Designing a nanobody against a Parcubacteria receiver domain

A surface that mixes exposed aromatic rings with acidic and basic side chains poses a chemical problem: a binder has to cover the greasy parts without stranding the charges beside them. The target here, a cyclic-phosphate processing receiver domain-containing protein from the Parcubacteria group, presented such a surface across its helices and a loop. All structures and outcomes below were computed, with each verdict on binding resting on a predicted interface rather than a measurement.

Target sequence: MKIFLDDQAWGDVREARVPRGWRVAVNFAEFKALIEESYETGDKVEAISFDNDLGEGSGELIEGVEIMKWLSERYPEIFRPEVEITVHSENVEAKRNMLGKIKFWQERVDELIAAKDRPDPWNELKVK

Starting nanobody: QVQLVESGGGLVQAGDSLRLSCAASGRDFEFSDMGWFRQAPGKERERVASITDTGGSPDYADSVKGRFTISRDNAKRTLYLQMNTLKPEDTAVYYCAASISPLLVYWGQGTQVTVSS

Co-folded model of the target and the binder:
């Protein structure tokens, strides 16, 4: 499964830019559903491309970096080196920050996997 | 890995101000969210304040809003907590924390803050 996270729903411009054979998620709810489908069906995640500027088109006000943080907590194994994780945001500062976090998590993926299922003291309301 | 060292704790009177510092080592500081937590005797550790790796979106426990200010200096690899109008109920061990991922939280050793009436 290859996932393209982008909230732009206007016209053929965005659809023309999505690589062939990639699944599109326009918000967090759709992204989460695709990840869950991957685990339910055994169609393993092979690639994800993130945009950071999500919100107005999706009806949700959540940035792509927050979705990445959720992914690192819930499914840290997706940060293994065989999974291609990229950023297509036009916001240069956000792109650099997101790429830095991806590299950081990939370097520590075994640590993240071993920590899976720990309570999150940072955010009381998060669940496994 | 992040190593965290708190300083600036002590004994003060109600109404006083105190500034806590947390020195962080390691390259991981740049991408870590940072926070201050506290634990009073017989109570669970609670979040006091947190700040993102970019310094945006500070968040505070309701009990400290308007009195405490969290800040970070990424060039100095230092996290701060400015505590104004201290109350006896602020008495606790204060811990610096770094969140590399929501799953991985690194803790300092703690610094004692005691507020006498």
């Amino acid at each position: 499964m290859k996932i393209f996270l982008d909230d732009q729903a206007w016209g053929d411009v965005r659809e023309a830019r999505v690589p062939r054979g990639w699944r599109v998620a326009v918000n967090f709810a759709e992204f989460k559903a695709l990840i869950e489908e991957s685990y339910e069906t055994g169609d393993k995640v092979e690639a994800i491309s993130f945009d950071n500027d999500l919100g107005e088109g999706s009806g949700e006000l959540i940035e792509g970096v927050e979705i990445m943080k959720w992914l690192s907590e819930r499914y840290p194994e997706i940060f293994r080196p065989e999974v291609e994780i990229t950023v297509h945001s036009e916001n240069v500062e956000a792109k650099r920050n997101m790429l830095g976090k991806i590299k950081f998590w990939q370097e520590r993926v075994d640590e993240l996997i071993a920590a899976k299922d720990r309570p999150d003291p940072w955010n009381e309301l998060k669940v496994k | 890995q992040v190593q965290l060292v708190e300083s600036g704790g002590g004994l003060v009177q109600a109404g006083d101000s105190l500034r806590l510092s947390c020195a962080a080592s390691g390259r991981d500081f740049e991408f870590s969210d940072m926070g201050w937590f506290r634990q009073a005797p017989g109570k669970e550790r609670e979040r006091v304040a947190s700040i993102t790796d970019t310094g945006g979106s500070p968040d505070y426990a309701d009990s400290v809003k308007g009195r405490f200010t969290i800040s970070r200096d990424n060039a100095k690899r230092t996290l701060y907590l400015q505590m104004n109008t201290l109350k006896p109920e602020d008495t606790a061990v204060y811990y610096c924390a770094a969140s590399i991922s929501p799953l991985l939280v690194y803790w300092g050793q703690g610094t004692q803050v005691t507020v006498s009436s």

Numbering runs sequentially along each chain, without an antibody scheme. In the starting model, the binder's CDR1 lay against target Gly100, Lys101 and Phe104, while CDR3 reached Glu73 and the stretch from Glu111 to Lys116. Framework and CDR side chains gathered around target Trp122. Each mutant was built on the current lead, initially this design, and compared with it.

The first mutant, with P102R and L103Y in CDR3, was predicted to bind better and became the current lead. Pro102 had only packed against target Glu73, whereas arginine added a backbone hydrogen bond there and a salt bridge to Asp120. Tyr103 gave up leucine's contact with Glu73 but extended beyond target Ala115 and Lys116 to Asp117 and Arg118. Either the charge pairing or the broader coverage could explain the gain.

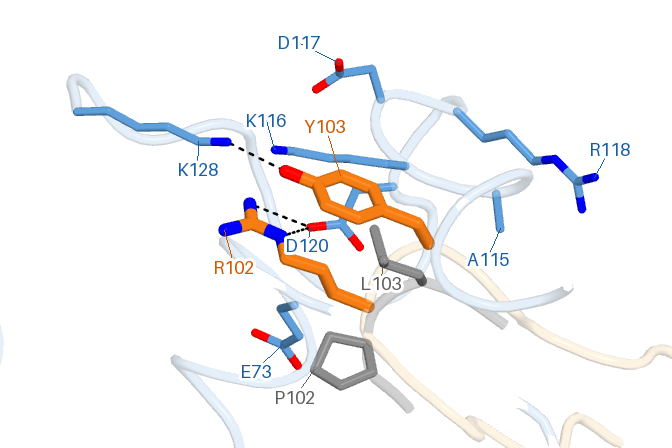
P102R and L103Y near target Glu73, Arg118 and Asp120, with old side chains gray, new ones orange and target residues blue. In every panel, a dashed line is a polar contact in that particular model; the text follows the consensus of the predictions, so the two can differ.

Combining S32E in CDR1 with S99R in CDR3 left computed binding about the same, and neither was kept. Glu32 leaned on target Phe104, which serine had only grazed, and Arg99 paired with target Asp120 while staying on Trp122. Binder Phe31 lost touch with target Lys101, possibly offsetting these additions.

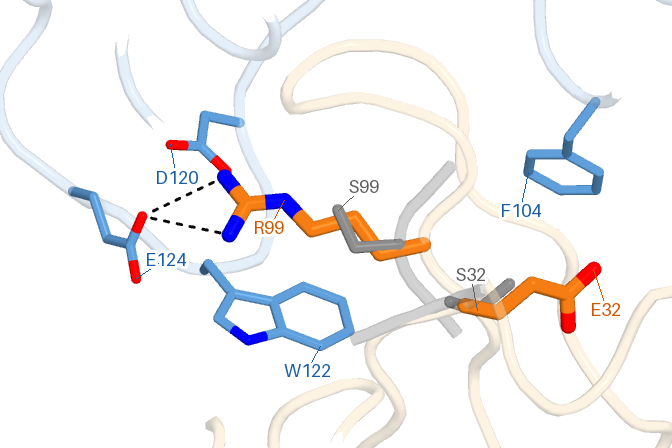
S32E and S99R with target Phe104, Asp120 and Trp122.

D33N in CDR1 with Y103H also made no real predicted difference, so the lead stood. Asn33 gave up the salt bridge to target Lys69, suggesting that this pairing was dispensable here. His103 kept target Ala115 and Lys116 and hydrogen-bonded to the Arg118 backbone, so a smaller polar ring seemed tolerable.

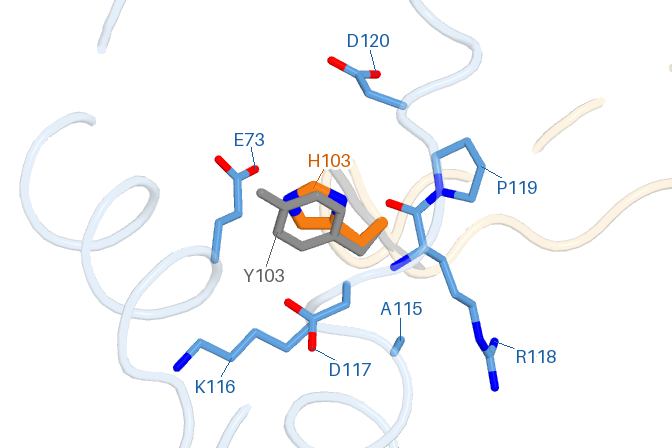
Y103H beside target Ala115, Lys116 and Arg118.

With R27I in CDR1 and R102Y, computed binding went down. Ile27 settled on target Phe104 in place of arginine's salt bridge to Glu107, and binder Asp28 lost its bridge to target Arg108. Tyr102 still reached target Glu73 and Asp120, but offered the latter only a neutral hydrogen bond. Weaker electrostatics may have been the cost.

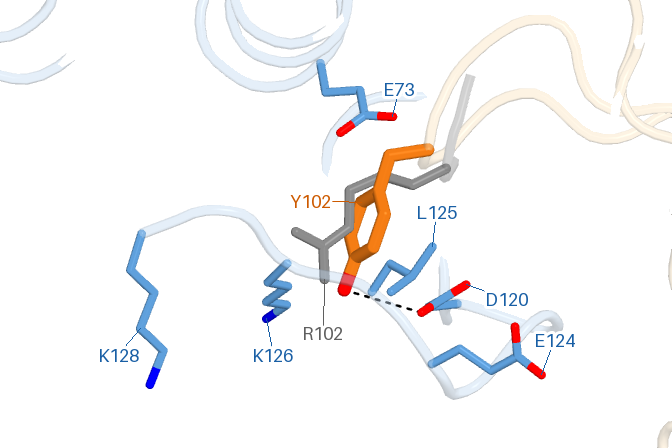
R102Y near target Glu73 and Asp120.

The R102M and Y103V mutant was a poorer predicted binder. Met102 packed on target Glu73 and Trp122 without arginine's hydrogen bond or salt bridge, and the short Val103 no longer reached target Asp117 or Arg118. Purely hydrocarbon or sulfur-containing side chains appeared a poor match for this charged patch.

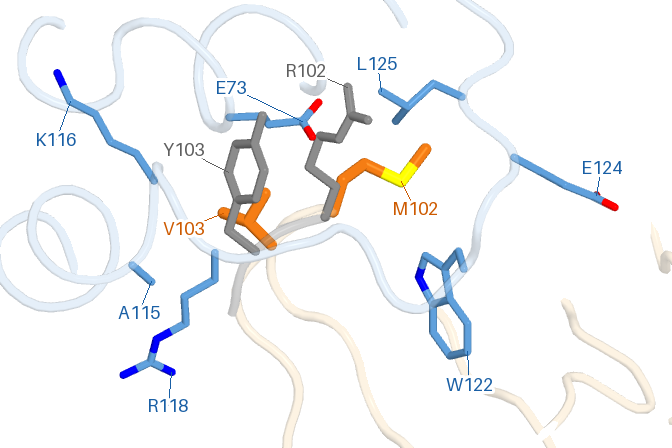
R102M and Y103V among target Glu73, Ala115, Lys116 and Trp122.

T54I in CDR2 and I100H in CDR3 brought a predicted loss. Thr54 had scarcely met target Asn97, and isoleucine found no stable partner. His100 preserved the packing on target Phe104 and the backbone hydrogen bond to Trp105, so the local contacts explained little, although binder Phe31 slipped off target Lys101 and Phe104.

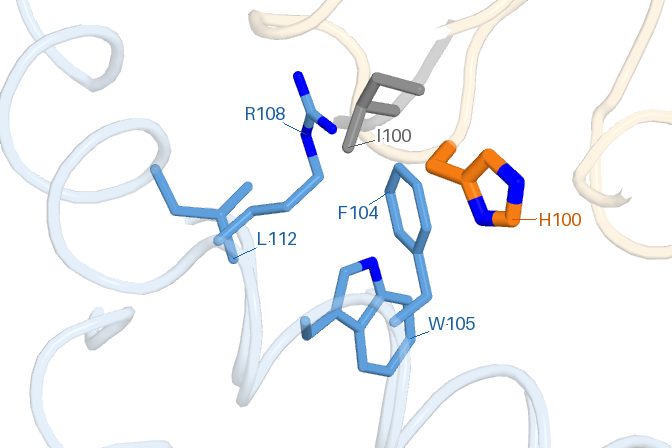
I100H beside target Phe104 and Trp105.

Computed binding fell with D33F and Y103F. Phe33 packed on target Trp122 instead of pairing with Lys69, and Phe103, lacking tyrosine's hydroxyl, exchanged target Asp117 and Arg118 for Asp120. The nanobody also shifted, pulling its Asp28 away from target Phe104 and Arg108, which made the cause hard to locate.

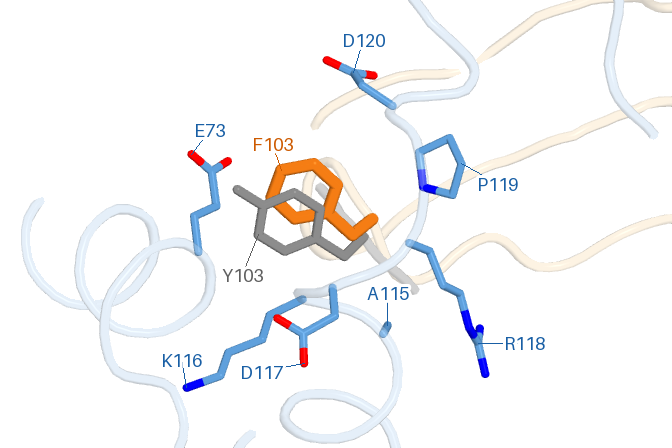
Y103F with target Ala115, Lys116, Arg118 and Asp120.

Pairing Y103F with D53I in CDR2 was likewise predicted to bind worse. Ile53 touched target Val65 but could not replace aspartate's hydrogen bond to Asn97 or salt bridge to Lys101. Phe103 again missed target Asp117 and Arg118, hinting that a polar group on the ring mattered.

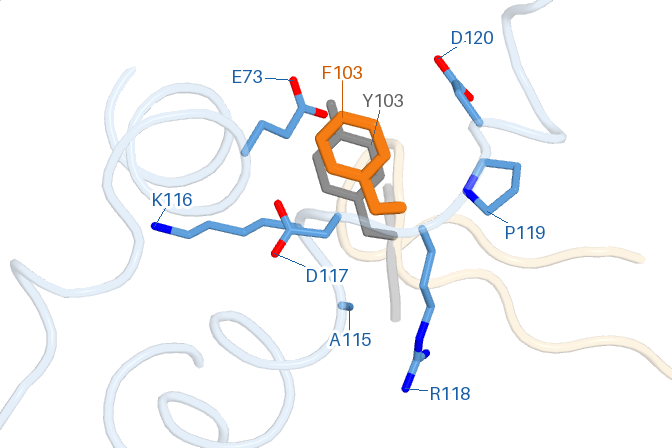
Y103F near target Asp117, Arg118 and Asp120.

The CDR3 substitutions S101G and R102V lowered computed binding. Ser101 had only brushed target Glu73 and Leu112, and glycine brushed just the latter, perhaps also loosening the loop. Val102 stayed against target Glu73 and Asp120 but lost arginine's polar bonds to both.

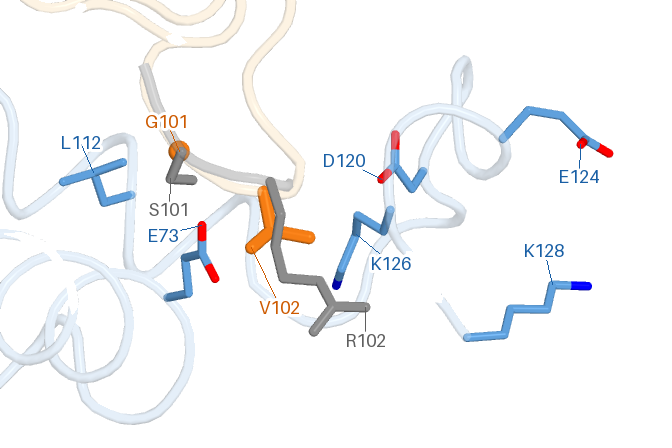
S101G and R102V near target Glu73, Leu112 and Asp120.

D33S with L104M in CDR3 produced a large predicted loss. Asp33 had paired with target Lys69, and Leu104 had nestled against target Glu111, Leu112 and Ala115. Flexible methionine might fill that spot less well, but the mutant could not be placed reliably, so no new contacts could be read.

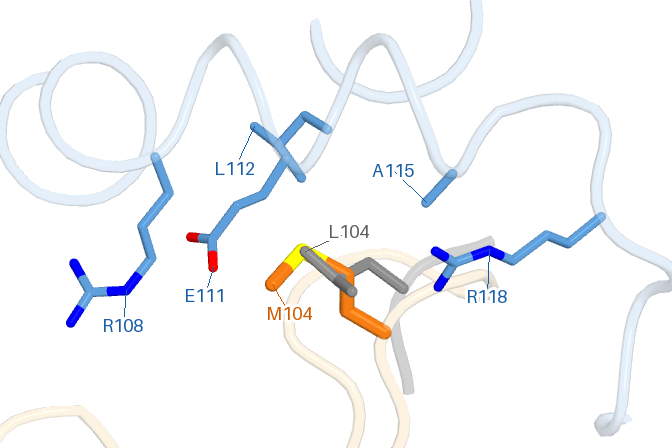
L104M with target Glu111, Leu112 and Ala115.

F31E in CDR1 with S101K was predicted to bind far worse, again without a trustworthy model of the complex. Phe31 had covered target Gly100, Lys101 and Phe104, while Ser101 had sat at the edge of Glu73 and Leu112. Putting charges where a ring and a small side chain had fitted plausibly disrupted the packing.

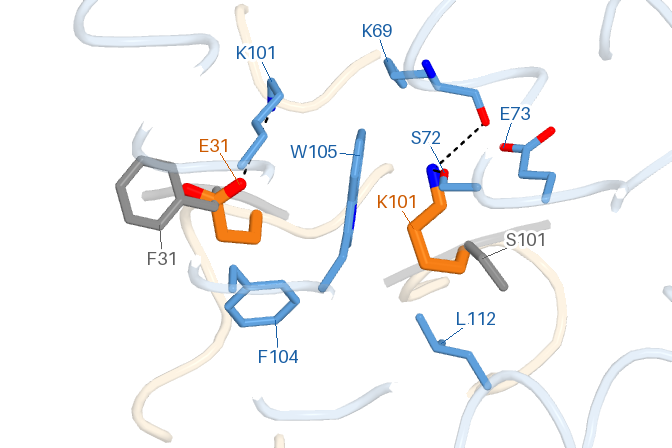
F31E and S101K near target Glu73, Lys101, Phe104 and Leu112.

For D33E with R102P, computed binding dropped, and the binding geometry was uncertain. Glu33 kept the charge that had paired with target Lys69, on a longer arm. Proline, restored at 102, had neither a charge for target Asp120 nor a backbone NH to donate.

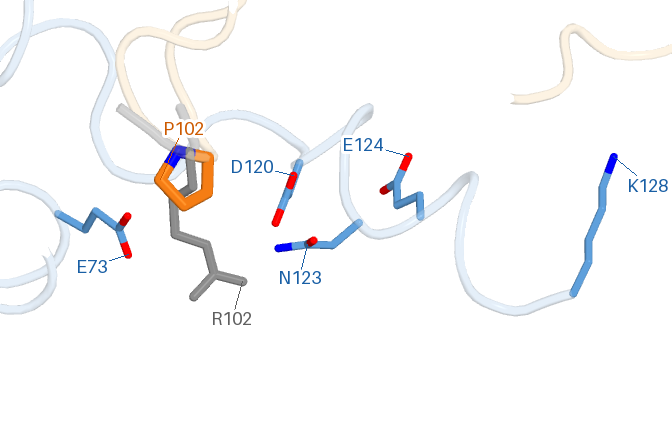
R102P near target Glu73 and Asp120.

F31G with L104I gave a poorer predicted binder. Ile104 met the same target residues as leucine, but Gly31 retained only a faint touch on target Phe104, and binder Ile100 lost its backbone hydrogen bond to target Trp105. The missing ring seemed the likelier cause, though it was not tested alone.

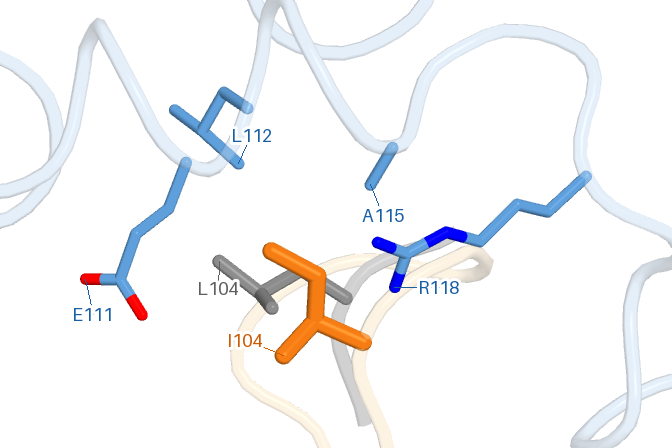
L104I against target Glu111, Leu112 and Ala115.

R27Y and D53L together were predicted to bind worse. Tyr27 lay on target Phe104 and Leu53 against target Lys69, at the expense of salt bridges to Glu107 and Lys101. The binder moved, its Glu30 taking over target Lys101, but the new contacts apparently did not compensate.

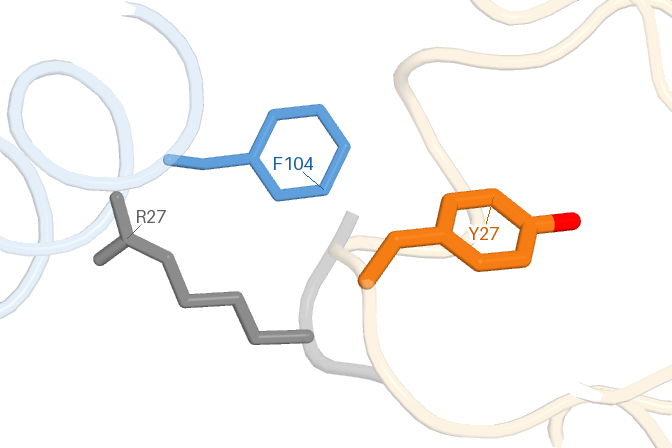
R27Y beside target Phe104, with the old binder laid onto the new pose.

S32V with D53Y left computed binding essentially level and was not adopted. Val32 packed on target Phe104 more fully than serine had. In a shifted pose, Tyr53 left target Asn97 and Lys101, packed on Val65 and Glu66, and hydrogen-bonded to Glu66 and the Ile62 backbone. Unlike isoleucine or leucine, it could replace the polar bonds it gave up, which may explain the tolerance.

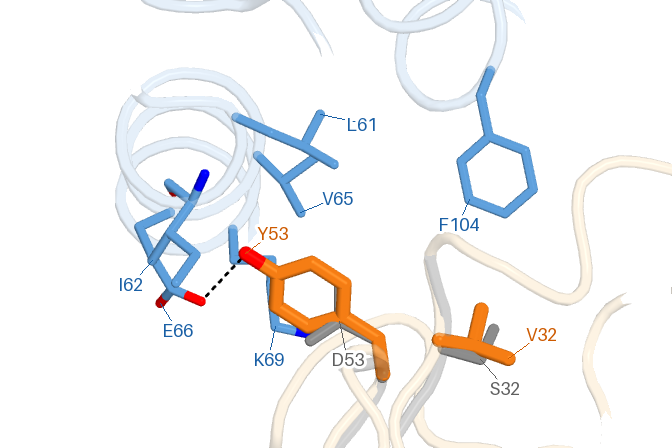
S32V and D53Y with target Ile62, Val65, Glu66 and Phe104, the old binder laid onto the new pose.

With D28T in CDR1 and S99R, computed binding went up, making this mutant the current lead. Thr28 surrendered the salt bridge to target Arg108 and most of the contact with Phe104. Arg99 again bridged to target Asp120 while resting on Trp122, and binder Tyr106 gained packing on target Glu111. Since S99R had brought no net gain alongside S32E, its companion substitution seemed to matter.

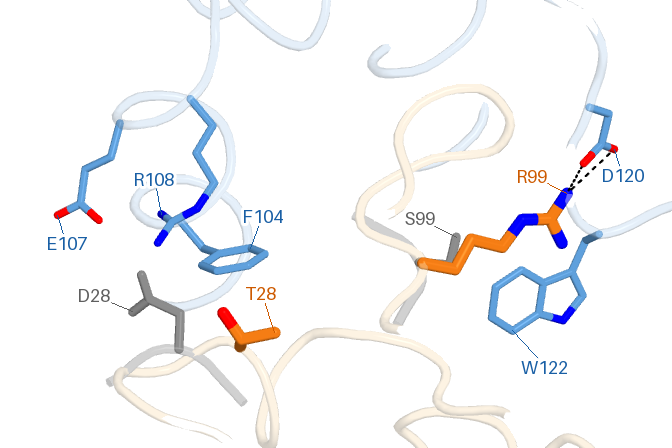
D28T and S99R with target Phe104, Arg108, Asp120 and Trp122.

Adding R27P and S101T gave a predicted gain, and both were kept. Pro27 packed on target Phe104, ending arginine's salt bridge to Glu107 and its uncomfortable approach to Lys103. Threonine's extra methyl group suited closer packing at 101 against target Glu73, which binder Tyr103 now touched too. Isoleucine and tyrosine at 27 had also reached target Phe104 in poorer predicted binders, so that contact alone was an insufficient explanation.

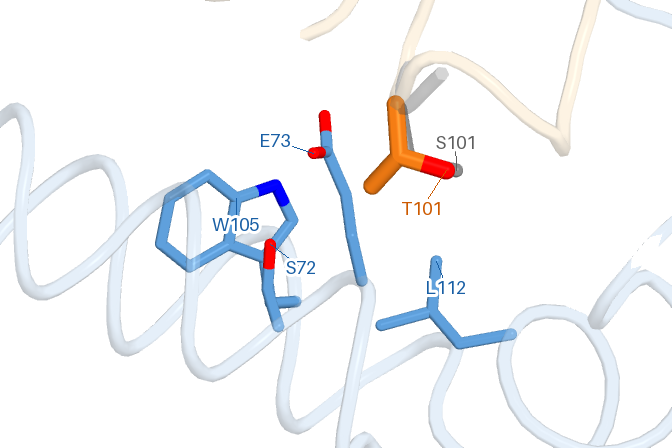
S101T near target Glu73 and Leu112.

This mutant was the best overall, carrying R27P, D28T, S99R, S101T, P102R and L103Y. It had a confidently modelled interface and was predicted to bind far better than the start.

Final nanobody: QVQLVESGGGLVQAGDSLRLSCAASGPTFEFSDMGWFRQAPGKERERVASITDTGGSPDYADSVKGRFTISRDNAKRTLYLQMNTLKPEDTAVYYCAARITRYLVYWGQGTQVTVSS

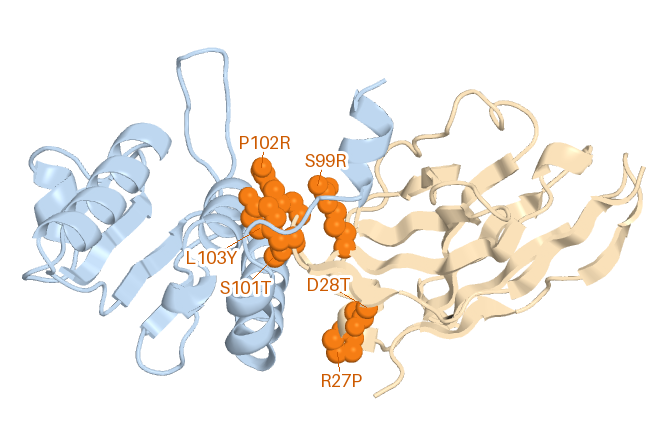
The final complex, with the target pale blue, the binder pale orange and side chains that differ from the start as orange spheres.

Because substitutions came in pairs, the preferences at individual positions remained inferences. The predictions favored arginine at binder positions 99 and 102, facing target Asp120 and Glu73, a small threonine at 101, and a polar ring such as tyrosine at 103 along the target's Ala115 to Arg118 stretch. They favored nonpolar cover of target Phe104 by binder Pro27, Phe31 and Ile100, with binder Leu104 against target Leu112 and Ala115. Binder Phe37, Arg47, Ser50, Ala97, Arg99 and Val105 surrounded target Trp122, and position 53 fared best with a side chain able to hydrogen-bond.

The changes to avoid, as far as the predictions went, were removing the ring at binder position 31, the positive charge at 102 or the polar group at 103, and placing an aliphatic side chain at 53. The starting salt bridges from binder positions 27, 28 and 33 appeared expendable when the binder kept the target's aromatic rings covered and its acidic patch paired.